# Side chains at the interface of a minibinder and a Hint domain

A tyrosine stands on a strand of our target, a Hedgehog/Intein (Hint) domain-containing protein from Jannaschia, in a site that mixes hydrophobic side chains with charged loops. Facing it is a 63-residue minibinder. The structures and binding effects described here, however reasonable they look, are computed and have not been measured.

Target sequence: MTMQLRIDAKDLIAKEDTLPADVADAQEIASVKGGIARGTTVLTARGEVRIEELEIGDRVITRERGFAILRRIDRVDAPACTIRTDSLGLARPDRDTTVAADQHIALRDWRAKALFDTEAALVPASRLTDGKQISRFGEACFYRLSFDAPLTVYANGLETPVGRTEADVIEVPPHS

Starting binder: NGWTRADAREAAELLVANPAAGRRVIRHLLRFAPPRTRRLLYRAAGATPRYRRAFAPILRELQ

The two are predicted to dock like this:
């Protein structure tokens, strides 16, 4: 009896493209990639704060702008990747970290040159899976942080862009 | 694009006002932030006796 129909509740969510009066903003938000799991610490003006404890108005430390004001927090269900401690260099991440499979992470270790012929890149976690240190698994619920522009936060020591819509590898200029 | 002197001063003020939180933040940035951000933090560290004292344990640790 429970399996009627329209288990399509998840499909309904995907199909429910009807948006409030700020249609352009909602569509842009819906196209954003990534997500960061509960328990991940984010570097802020009040220290390292677990992502589930962030509040709108918190001043988050970003790579691009010093302290940026957190404008919005969303929850999203998505395919997950786990990243073991130190997988991408010492303390990157500084503890086991779970992100959405499409979350970009800054890659600055040997993989950047070997796999992408660059000194640094932003790479979706799913492109880094090796079945040992970085693994894909099921789905999980993630937090998605928004600022007034795409910015990069520090999550368990990982450089993690938020607010981006690109799906592909992005080459990063050295020392930008 | 990138950190300003004011941003680095704000981070230094965090370290003075809340040493436990500030040490974690500053250590992380000096390890992982871009060179320009790190240079700005080193400049702030030397700017006043208050900041020099506050940064000293972190800088010794990173040697």
């Amino acid at each position: 009896m429970t399996m009627q129909l329209r288990i399509d509740a998840k499909d309904l969510i995907a199909k429910e493209d009807t948006l409030p009066a700020d249609v352009a903003d909602a569509q842009e938000i819906a196209s954003v990639k990534g997500g960061i799991a509960r328990g991940t610490t984010v570097l802020t003006a009040r220290g390292e704060v677990r992502i589930e404890e962030l509040e709108i108005g918190d001043r988050v430390i970003t790579r691009e702008r010093g302290f940026a004001i957190l404008r919005r927090i969303d929850r999203v269900d998505a395919p997950a990747c786990t990243i073991r401690t130190d997988s991408l260099g010492l303390a990157r991440p500084d503890r086991d970290t779970t992100v959405a499979a499409d979350q970009h992470i800054a890659l600055r270790d040997w993989r950047a040159k070997a796999l992408f012929d660059t000194e640094a890149a932003l790479v979706p976690a799913s492109r880094l899976t090796d079945g040992k240190q970085i693994s894909r698994f099921g789905e999980a619920c993630f937090y998605r942080l928004s600022f007034d522009a795409p910015l990069t936060v520090y999550a368990n020591g990982l450089e993690t862009p938020v607010g981006r819509t690109e799906a592909d590898v992005i080459e990063v200029p050295p020392h930008s | 694009n990138g950190w300003t002197r004011a941003d680095a001063r704000e981070a230094a003020e965090l370290l003075v006002a809340n040493p436990a939180a500030g040490r974690r933040v500053i250590r992380h940035l000096l390890r992982f932030a871009p060179p320009r951000t790190r240079r700005l933090l080193y400049r702030a560290a030397g700017a006043t006796p208050r900041y020099r004292r506050a940064f000293a344990p972190i800088l010794r640790e990173l040697q």

That tyrosine is target Tyr154. Binder helix 2 lies across it and target Leu43 and Ile61, while helix 1 covers target Phe67 and the binder's N-terminal loop follows the target loop from Thr62 to Gly66. Each design is made from the current lead, initially the starting binder, and compared with it. Residues belong to the binder unless marked as the target's.

## 1. Ala11Ile and Ala33Ile

Together, Ala11Ile and Ala33Ile are predicted to destabilize the complex. In helix 1, Ile11 keeps alanine's contact with target Phe67 and adds target Ile61, while loop residue 33 still only grazes the surface. Trp3 and His28 gain hydrogen bonds, and Arg31 leaves target Leu90. These contacts do not readily explain the setback, and the starting binder remains the lead.

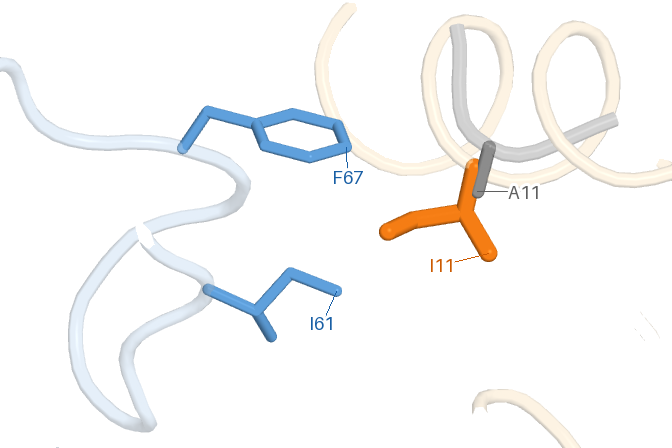
Ala11Ile beside target Ile61 and Phe67, with the old side chain in gray, the new one in orange and target residues in blue. In every panel, a dashed line is a polar contact in that particular model; the discussion ignores those that don't recur across predictions.

## 2. Arg24His and Tyr42Arg

The design with Arg24His and Tyr42Arg is expected to outbind the current lead. In helix 2, His24 still rests against target Glu48 but gives up arginine's salt bridge. Position 42, in helix 3, has no lasting target contact before or after. The source of the gain is unclear, and both substitutions are carried forward.

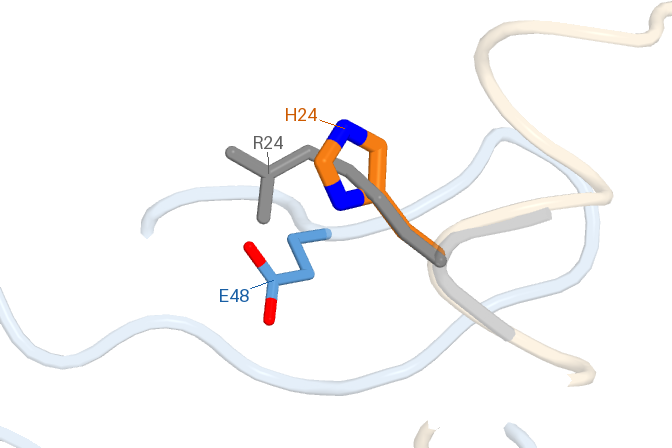
Arg24His beside target Glu48.

## 3. Gly2Ile

The predicted binding outlook for Gly2Ile is negative. Gly2 makes a backbone-to-backbone hydrogen bond with target Glu64, whereas Ile2 merely brushes that residue. Glycine allows backbone angles that are difficult for a β-branched residue, and this pairing of loops may depend on them. Gly2 stays.

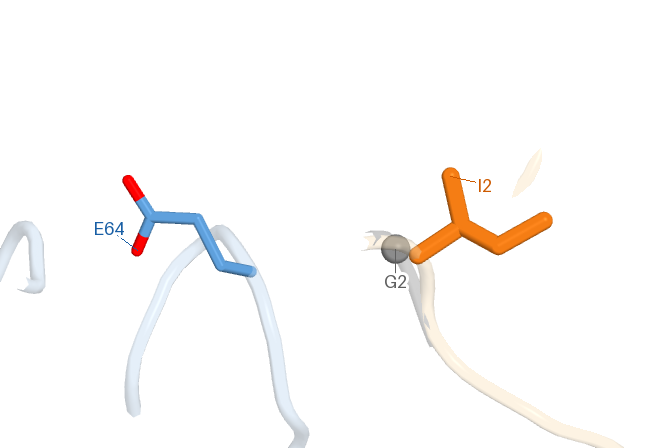
Gly2Ile near target Glu64, with the old binder laid onto the new pose.

## 4. Asp7Asn and Ala33Gln

Comparing Asp7Asn plus Ala33Gln with the current lead gives the lead a large predicted advantage. Asp7 in helix 1 sits against target Gly66, but Asn7 only skims that region. Gln33 gains a hydrogen bond to target Tyr154, yet Leu29 loses target Ile61 and Tyr154, and Phe32 loses target Ala91. The new bond probably cannot repay the lost hydrophobic packing, though either substitution could be responsible. Neither is kept.

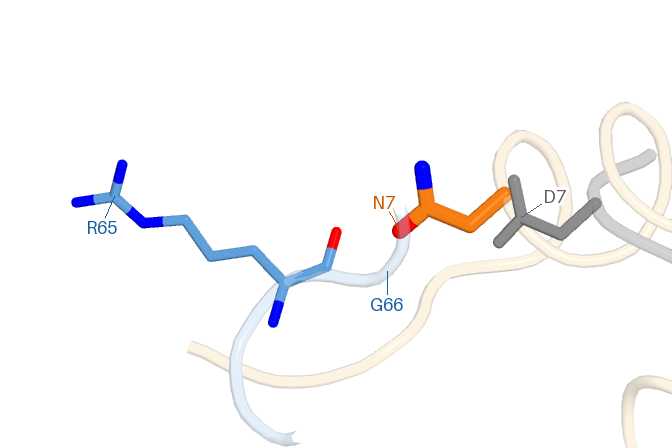
Asp7Asn beside target Arg65 and Gly66.

## 5. Val25Met and Arg31Met

Val25Met with Arg31Met likely disfavors complex formation, as modelled. Both lie in helix 2. Val25 touches target Leu43 and Ile61, while Met25 retains only the latter, and Met31 loses arginine's faint contact with target Leu90. Compact valine may fit these strands better, but the pair does not isolate that effect. The lead is unchanged.

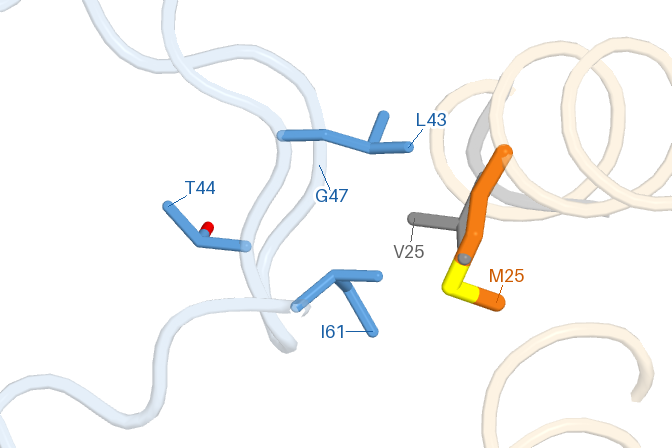
Val25Met among target Leu43, Thr44, Gly47 and Ile61.

## 6. Trp3Tyr and Pro34Tyr

Trp3Tyr and Pro34Tyr are predicted to destabilize the complex severely. In the lead, Trp3 hydrogen-bonds to the backbone of target Thr62 and lies against target Gly66, while Pro34, in the loop after helix 2, meets target Arg63. The variant cannot be placed reliably, so its contacts are unknown. Losing either the indole or proline's rigidity could matter, and both original residues stay.

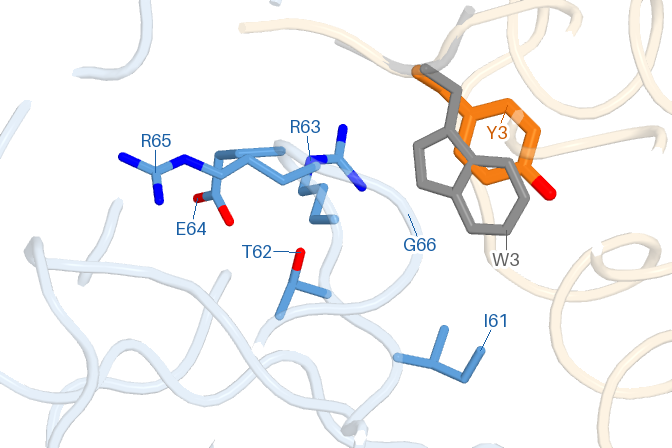
Trp3Tyr laid onto the earlier design's pose, beside target Ile61 through Gly66.

## 7. Val25Leu

The binder with Val25Leu is expected to underperform the current lead by a wide margin. Leu25 still reaches target Leu43 and Ile61, but Ala21 loses target Arg46 and Leu29 loses target Ile61. Those binder residues lie about a helical turn to either side, suggesting that the longer side chain props its neighbors away from the surface. The methionine design also fits a size limit here, and valine stays.

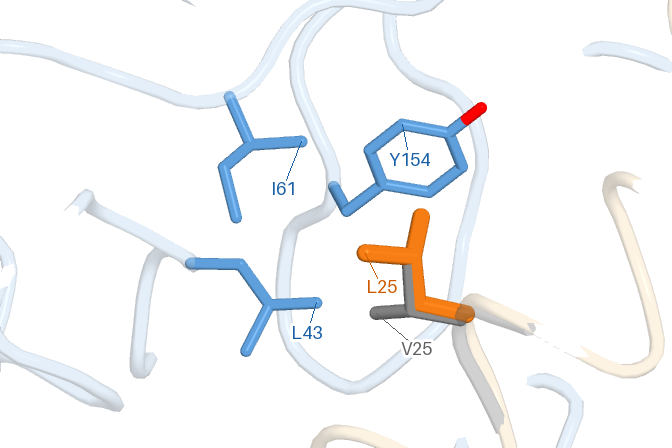
Val25Leu with target Leu43, Ile61 and Tyr154, the old binder laid onto the new pose.

## 8. Leu14Phe and Ala33Trp

For Leu14Phe with Ala33Trp, the computed binding outlook is strongly negative. In the lead, Leu14 of helix 1 contacts target Ala45 and Phe67, and Ala33 just reaches target Tyr154. The variant has no dependable placement and is set aside. Crowding is plausible, since isoleucine and glutamine at 33 also appear in poorer designs, but each comes with a second substitution.

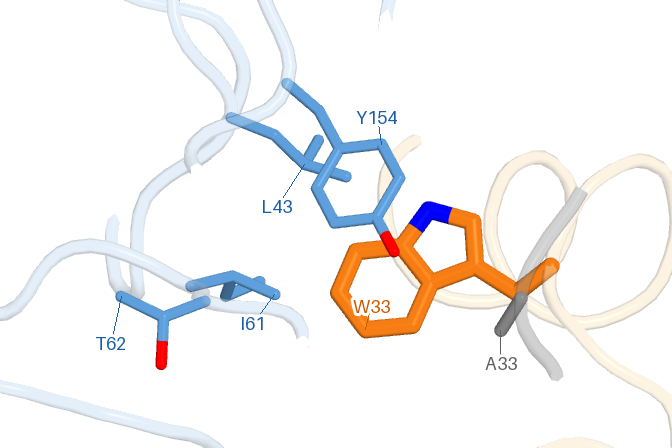
Ala33Trp with target Leu43, Ile61, Thr62 and Tyr154.

## 9. His28Met and Pro34Trp

His28Met with Pro34Trp is predicted to disfavor complex formation strongly. His28 in helix 2 sets its ring against target Leu43, Tyr154 and Gly157, and Pro34 meets target Arg63. With both replaced, the binding geometry is too uncertain to interpret. The cost could come from losing a flat ring at 28 or from adding bulk to the loop, and the lead stands.

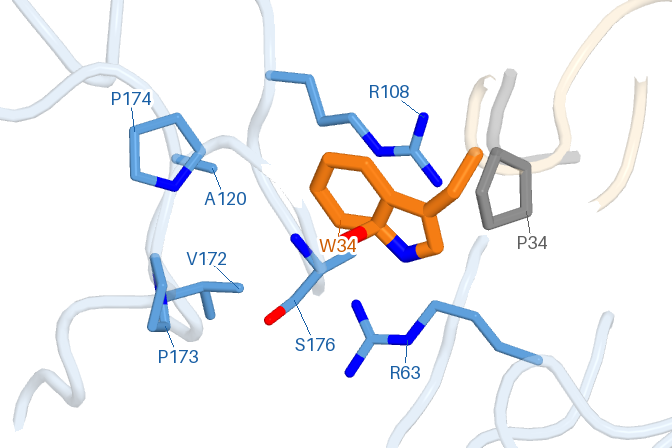
Pro34Trp with target residues including Arg63, Arg108, Ala120 and Pro173.

## 10. His28Phe

Between His28Phe and the current lead, the predicted advantage goes to the variant. Phe28 meets the same target residues as histidine, namely Leu43, Tyr154 and Gly157, although Leu29 loses its contact with target Tyr154. Phenylalanine keeps a flat ring without polar nitrogens to desolvate, which probably suits this largely nonpolar patch. The gain belongs to this substitution alone, and it joins the lead.

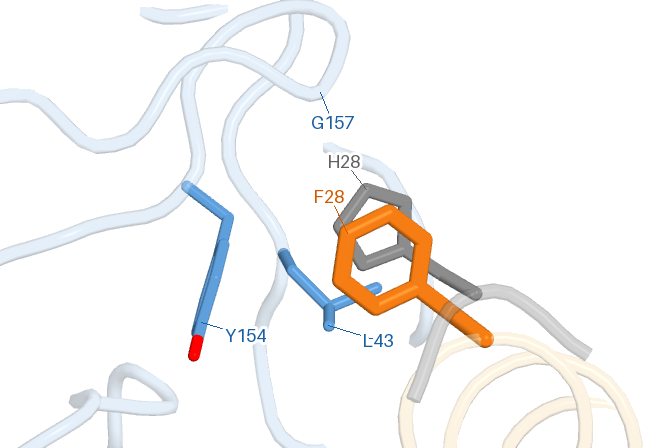
His28Phe against target Leu43, Tyr154 and Gly157.

## 11. Glu10Phe and Pro34Ala

Glu10Phe and Pro34Ala greatly destabilize the modelled complex. Glu10 in helix 1 forms a salt bridge with target Arg59 and leans on target Phe67, while Pro34 contacts target Arg63. Neither replacement keeps a consistent contact, and the binder shifts, parting Trp3 from target Arg65 and Ala21 from target Arg46. The charge pair, the proline or both may hold the binder in register, and both are retained.

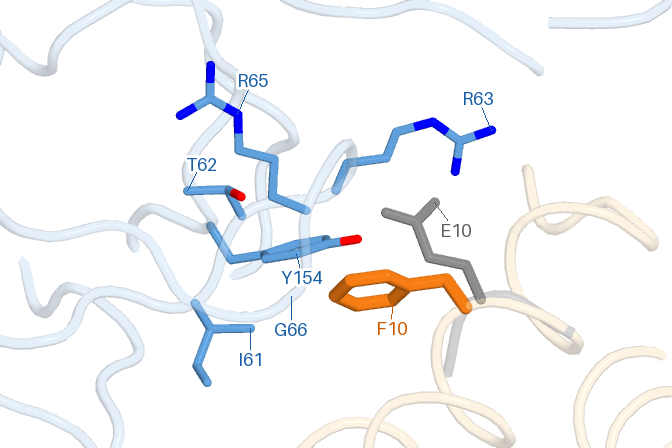
Glu10Phe with target Ile61, Thr62, Arg63, Arg65, Gly66 and Tyr154, the old binder laid onto the new pose.

## 12. Asn18Trp

The design with Asn18Trp roughly matches the current lead in predicted binding. Asn18, in the loop between helices 1 and 2, has only glancing contact with target Ala45, and tryptophan finds no stable partner. Trp3 also loses target Arg65. Position 18 seems too peripheral for a large ring to help, and the substitution is not carried forward.

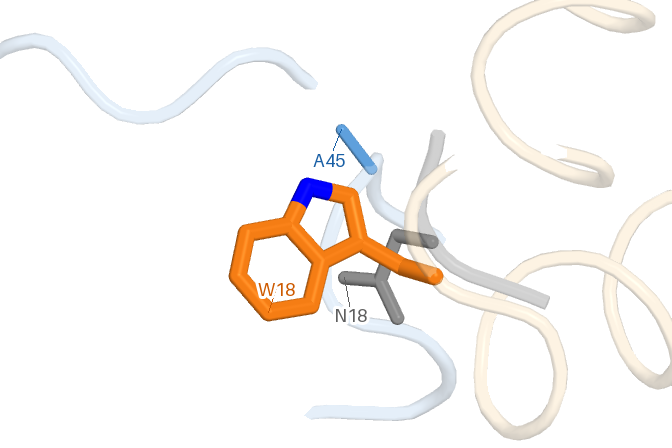
Asn18Trp near target Ala45.

## 13. Asp7Lys and Phe28Leu

The predicted outlook for Asp7Lys with Phe28Leu is very poor. In the lead, Asp7 lies against target Arg65 and Gly66, and Phe28 covers the patch around target Tyr154. No trustworthy arrangement emerges for the variant. Lysine would bring positive charge near a target arginine, and leucine removes the aromatic face, so either could be at fault. Both are dropped.

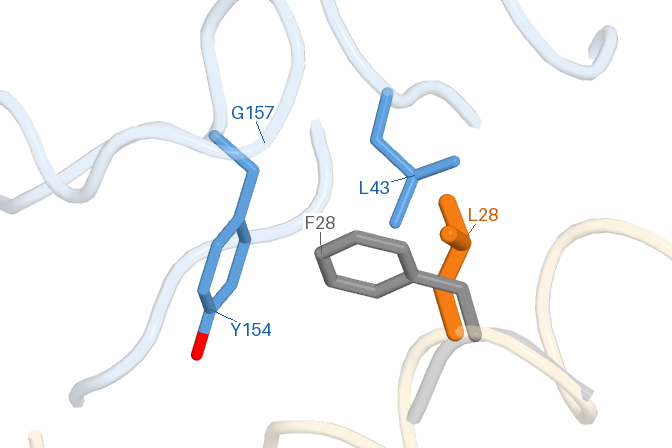
Phe28Leu laid onto the earlier design's pose, with target Leu43, Tyr154 and Gly157.

## 14. Phe32Thr

Against Phe32Thr, the current lead holds the advantage in computed binding. Phe32, at the end of helix 2, rests on target Ala91. Thr32 only grazes target Arg92, and Trp3 loses target Arg65. The small polar side chain probably cannot cover this target loop as the ring does, so Phe32 stays.

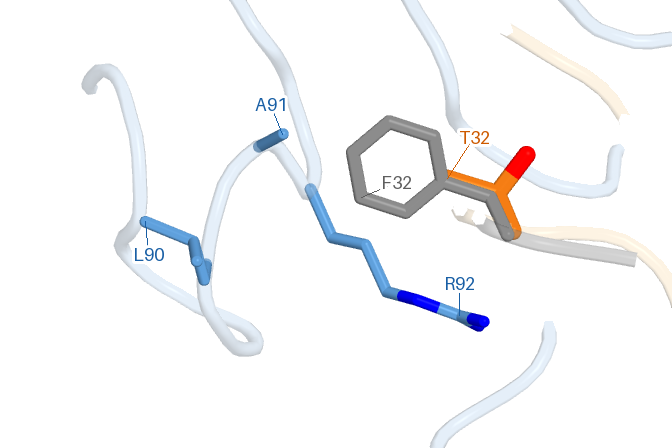
Phe32Thr beside target Leu90, Ala91 and Arg92.

## 15. Asn1Arg and Phe32Ile

Asn1Arg with Phe32Ile is expected to weigh heavily against complex formation. In the lead, terminal Asn1 scarcely reaches target Glu64, while Phe32 contacts target Ala91. The variant's position is too doubtful to assign new contacts. A need for the ring at 32 would fit both this and the threonine design, although the added arginine may contribute. Neither substitution is kept.

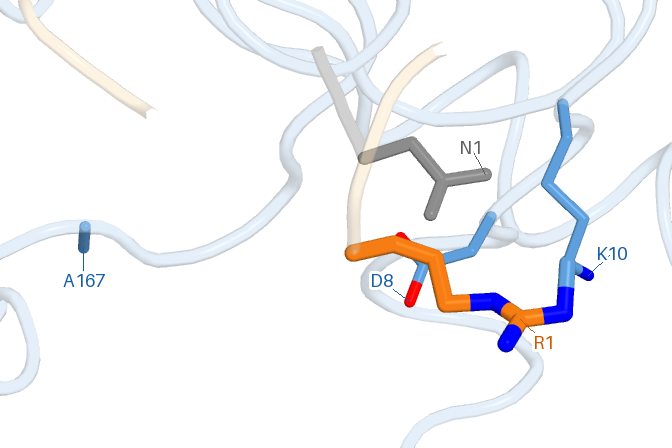
Asn1Arg with target Asp8, Lys10 and Ala167.

## 16. Ala11Leu and Arg43Glu

Ala11Leu and Arg43Glu are predicted to stabilize the complex. Ala11 makes only marginal contact with target Phe67 in the lead, whereas Leu11 settles against the ring. Trp3 gains target Ile61 and Asp7 gains target Phe67. Leu14 trades target Ala45 and Phe67 for target Arg46, which Ala21 leaves.

Position 43 in helix 3 has no persistent target contact either way. Better hydrophobic filling at 11 is a reasonable inference, but it is not isolated from the charge reversal, and the earlier isoleucine design cautions that bulk alone may not suffice. Both substitutions enter the lead.

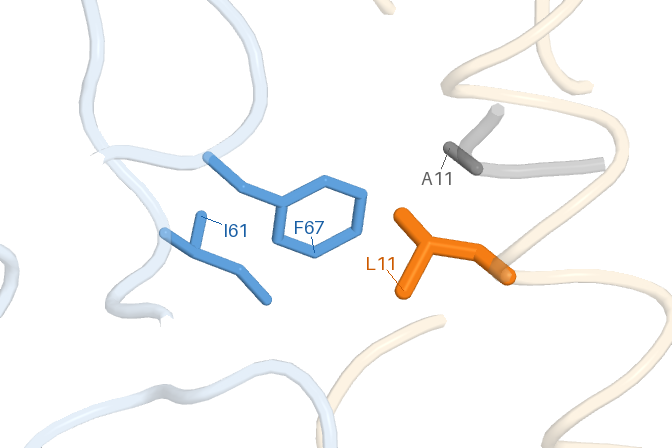
Ala11Leu beside target Ile61 and Phe67.

## 17. Leu29Arg and Pro35Glu

The binder with Leu29Arg and Pro35Glu is predicted to fall far short of the current lead. Leu29 in helix 2 nestles against target Ile61 and Tyr154, while Pro35, at the start of helix 3, has no regular target partner. The variant finds no convincing binding position and is not kept. Burying a charge in that hydrophobic patch would probably be costly, though replacing the proline could also alter the turn between helices.

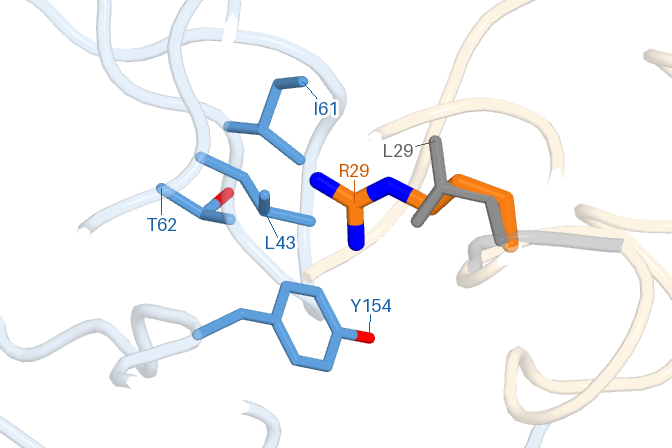
Leu29Arg laid onto the earlier design's pose, with target Leu43, Ile61, Thr62 and Tyr154.

## What this target wants from a binder

The best of the series is design 16, carrying Ala11Leu, Arg24His, His28Phe, Tyr42Arg and Arg43Glu. Its predicted binding is far better than that of the starting binder, and its interface is modelled with confidence.

Final binder: NGWTRADARELAELLVANPAAGRHVIRFLLRFAPPRTRRLLREAAGATPRYRRAFAPILRELQ

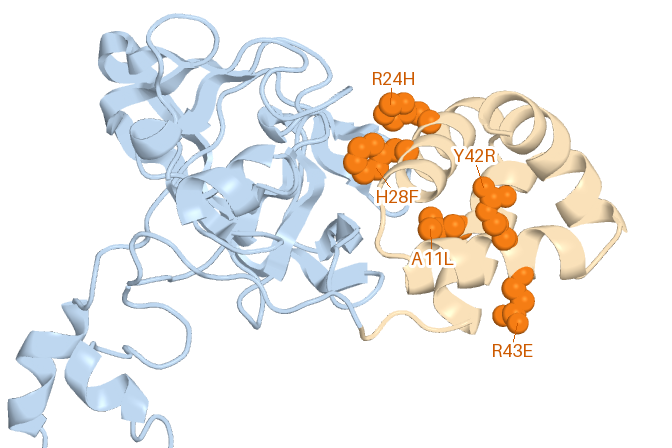
The whole final complex, with the target in pale blue, the binder in pale orange and the side chains that differ from the start as orange spheres.

The predictions favor a closely fitted hydrophobic face on helix 2. Single substitutions give the clearest evidence: phenylalanine at 28 against target Leu43, Tyr154 and Gly157, compact valine at 25, now against target Gly47, and phenylalanine at 32 over target Ala91. Paired substitutions lend weaker support to leucine at 29 against target Ile61 and Tyr154, and to leucine at 11, on helix 1, against target Phe67.

Around that core, the favored design uses Gly2 and Trp3 to hydrogen-bond to the backbone of the target loop. Asp7 lies against target Gly66 and Phe67, Glu10 pairs with target Arg59, and His24 hydrogen-bonds to target Glu48. Leu14 and Pro34 rest against target Arg46 and Arg63, respectively.

The predictions argue against longer side chains at 25, isoleucine at 2 and loss of the ring at 32. Less certainly, they discourage positive charge at 7 or 29, enlargement of Ala33, and replacement of Trp3, Glu10 or Pro34. They favor added hydrophobic surface where it fits an existing patch on the target, and show no general reward for bulk.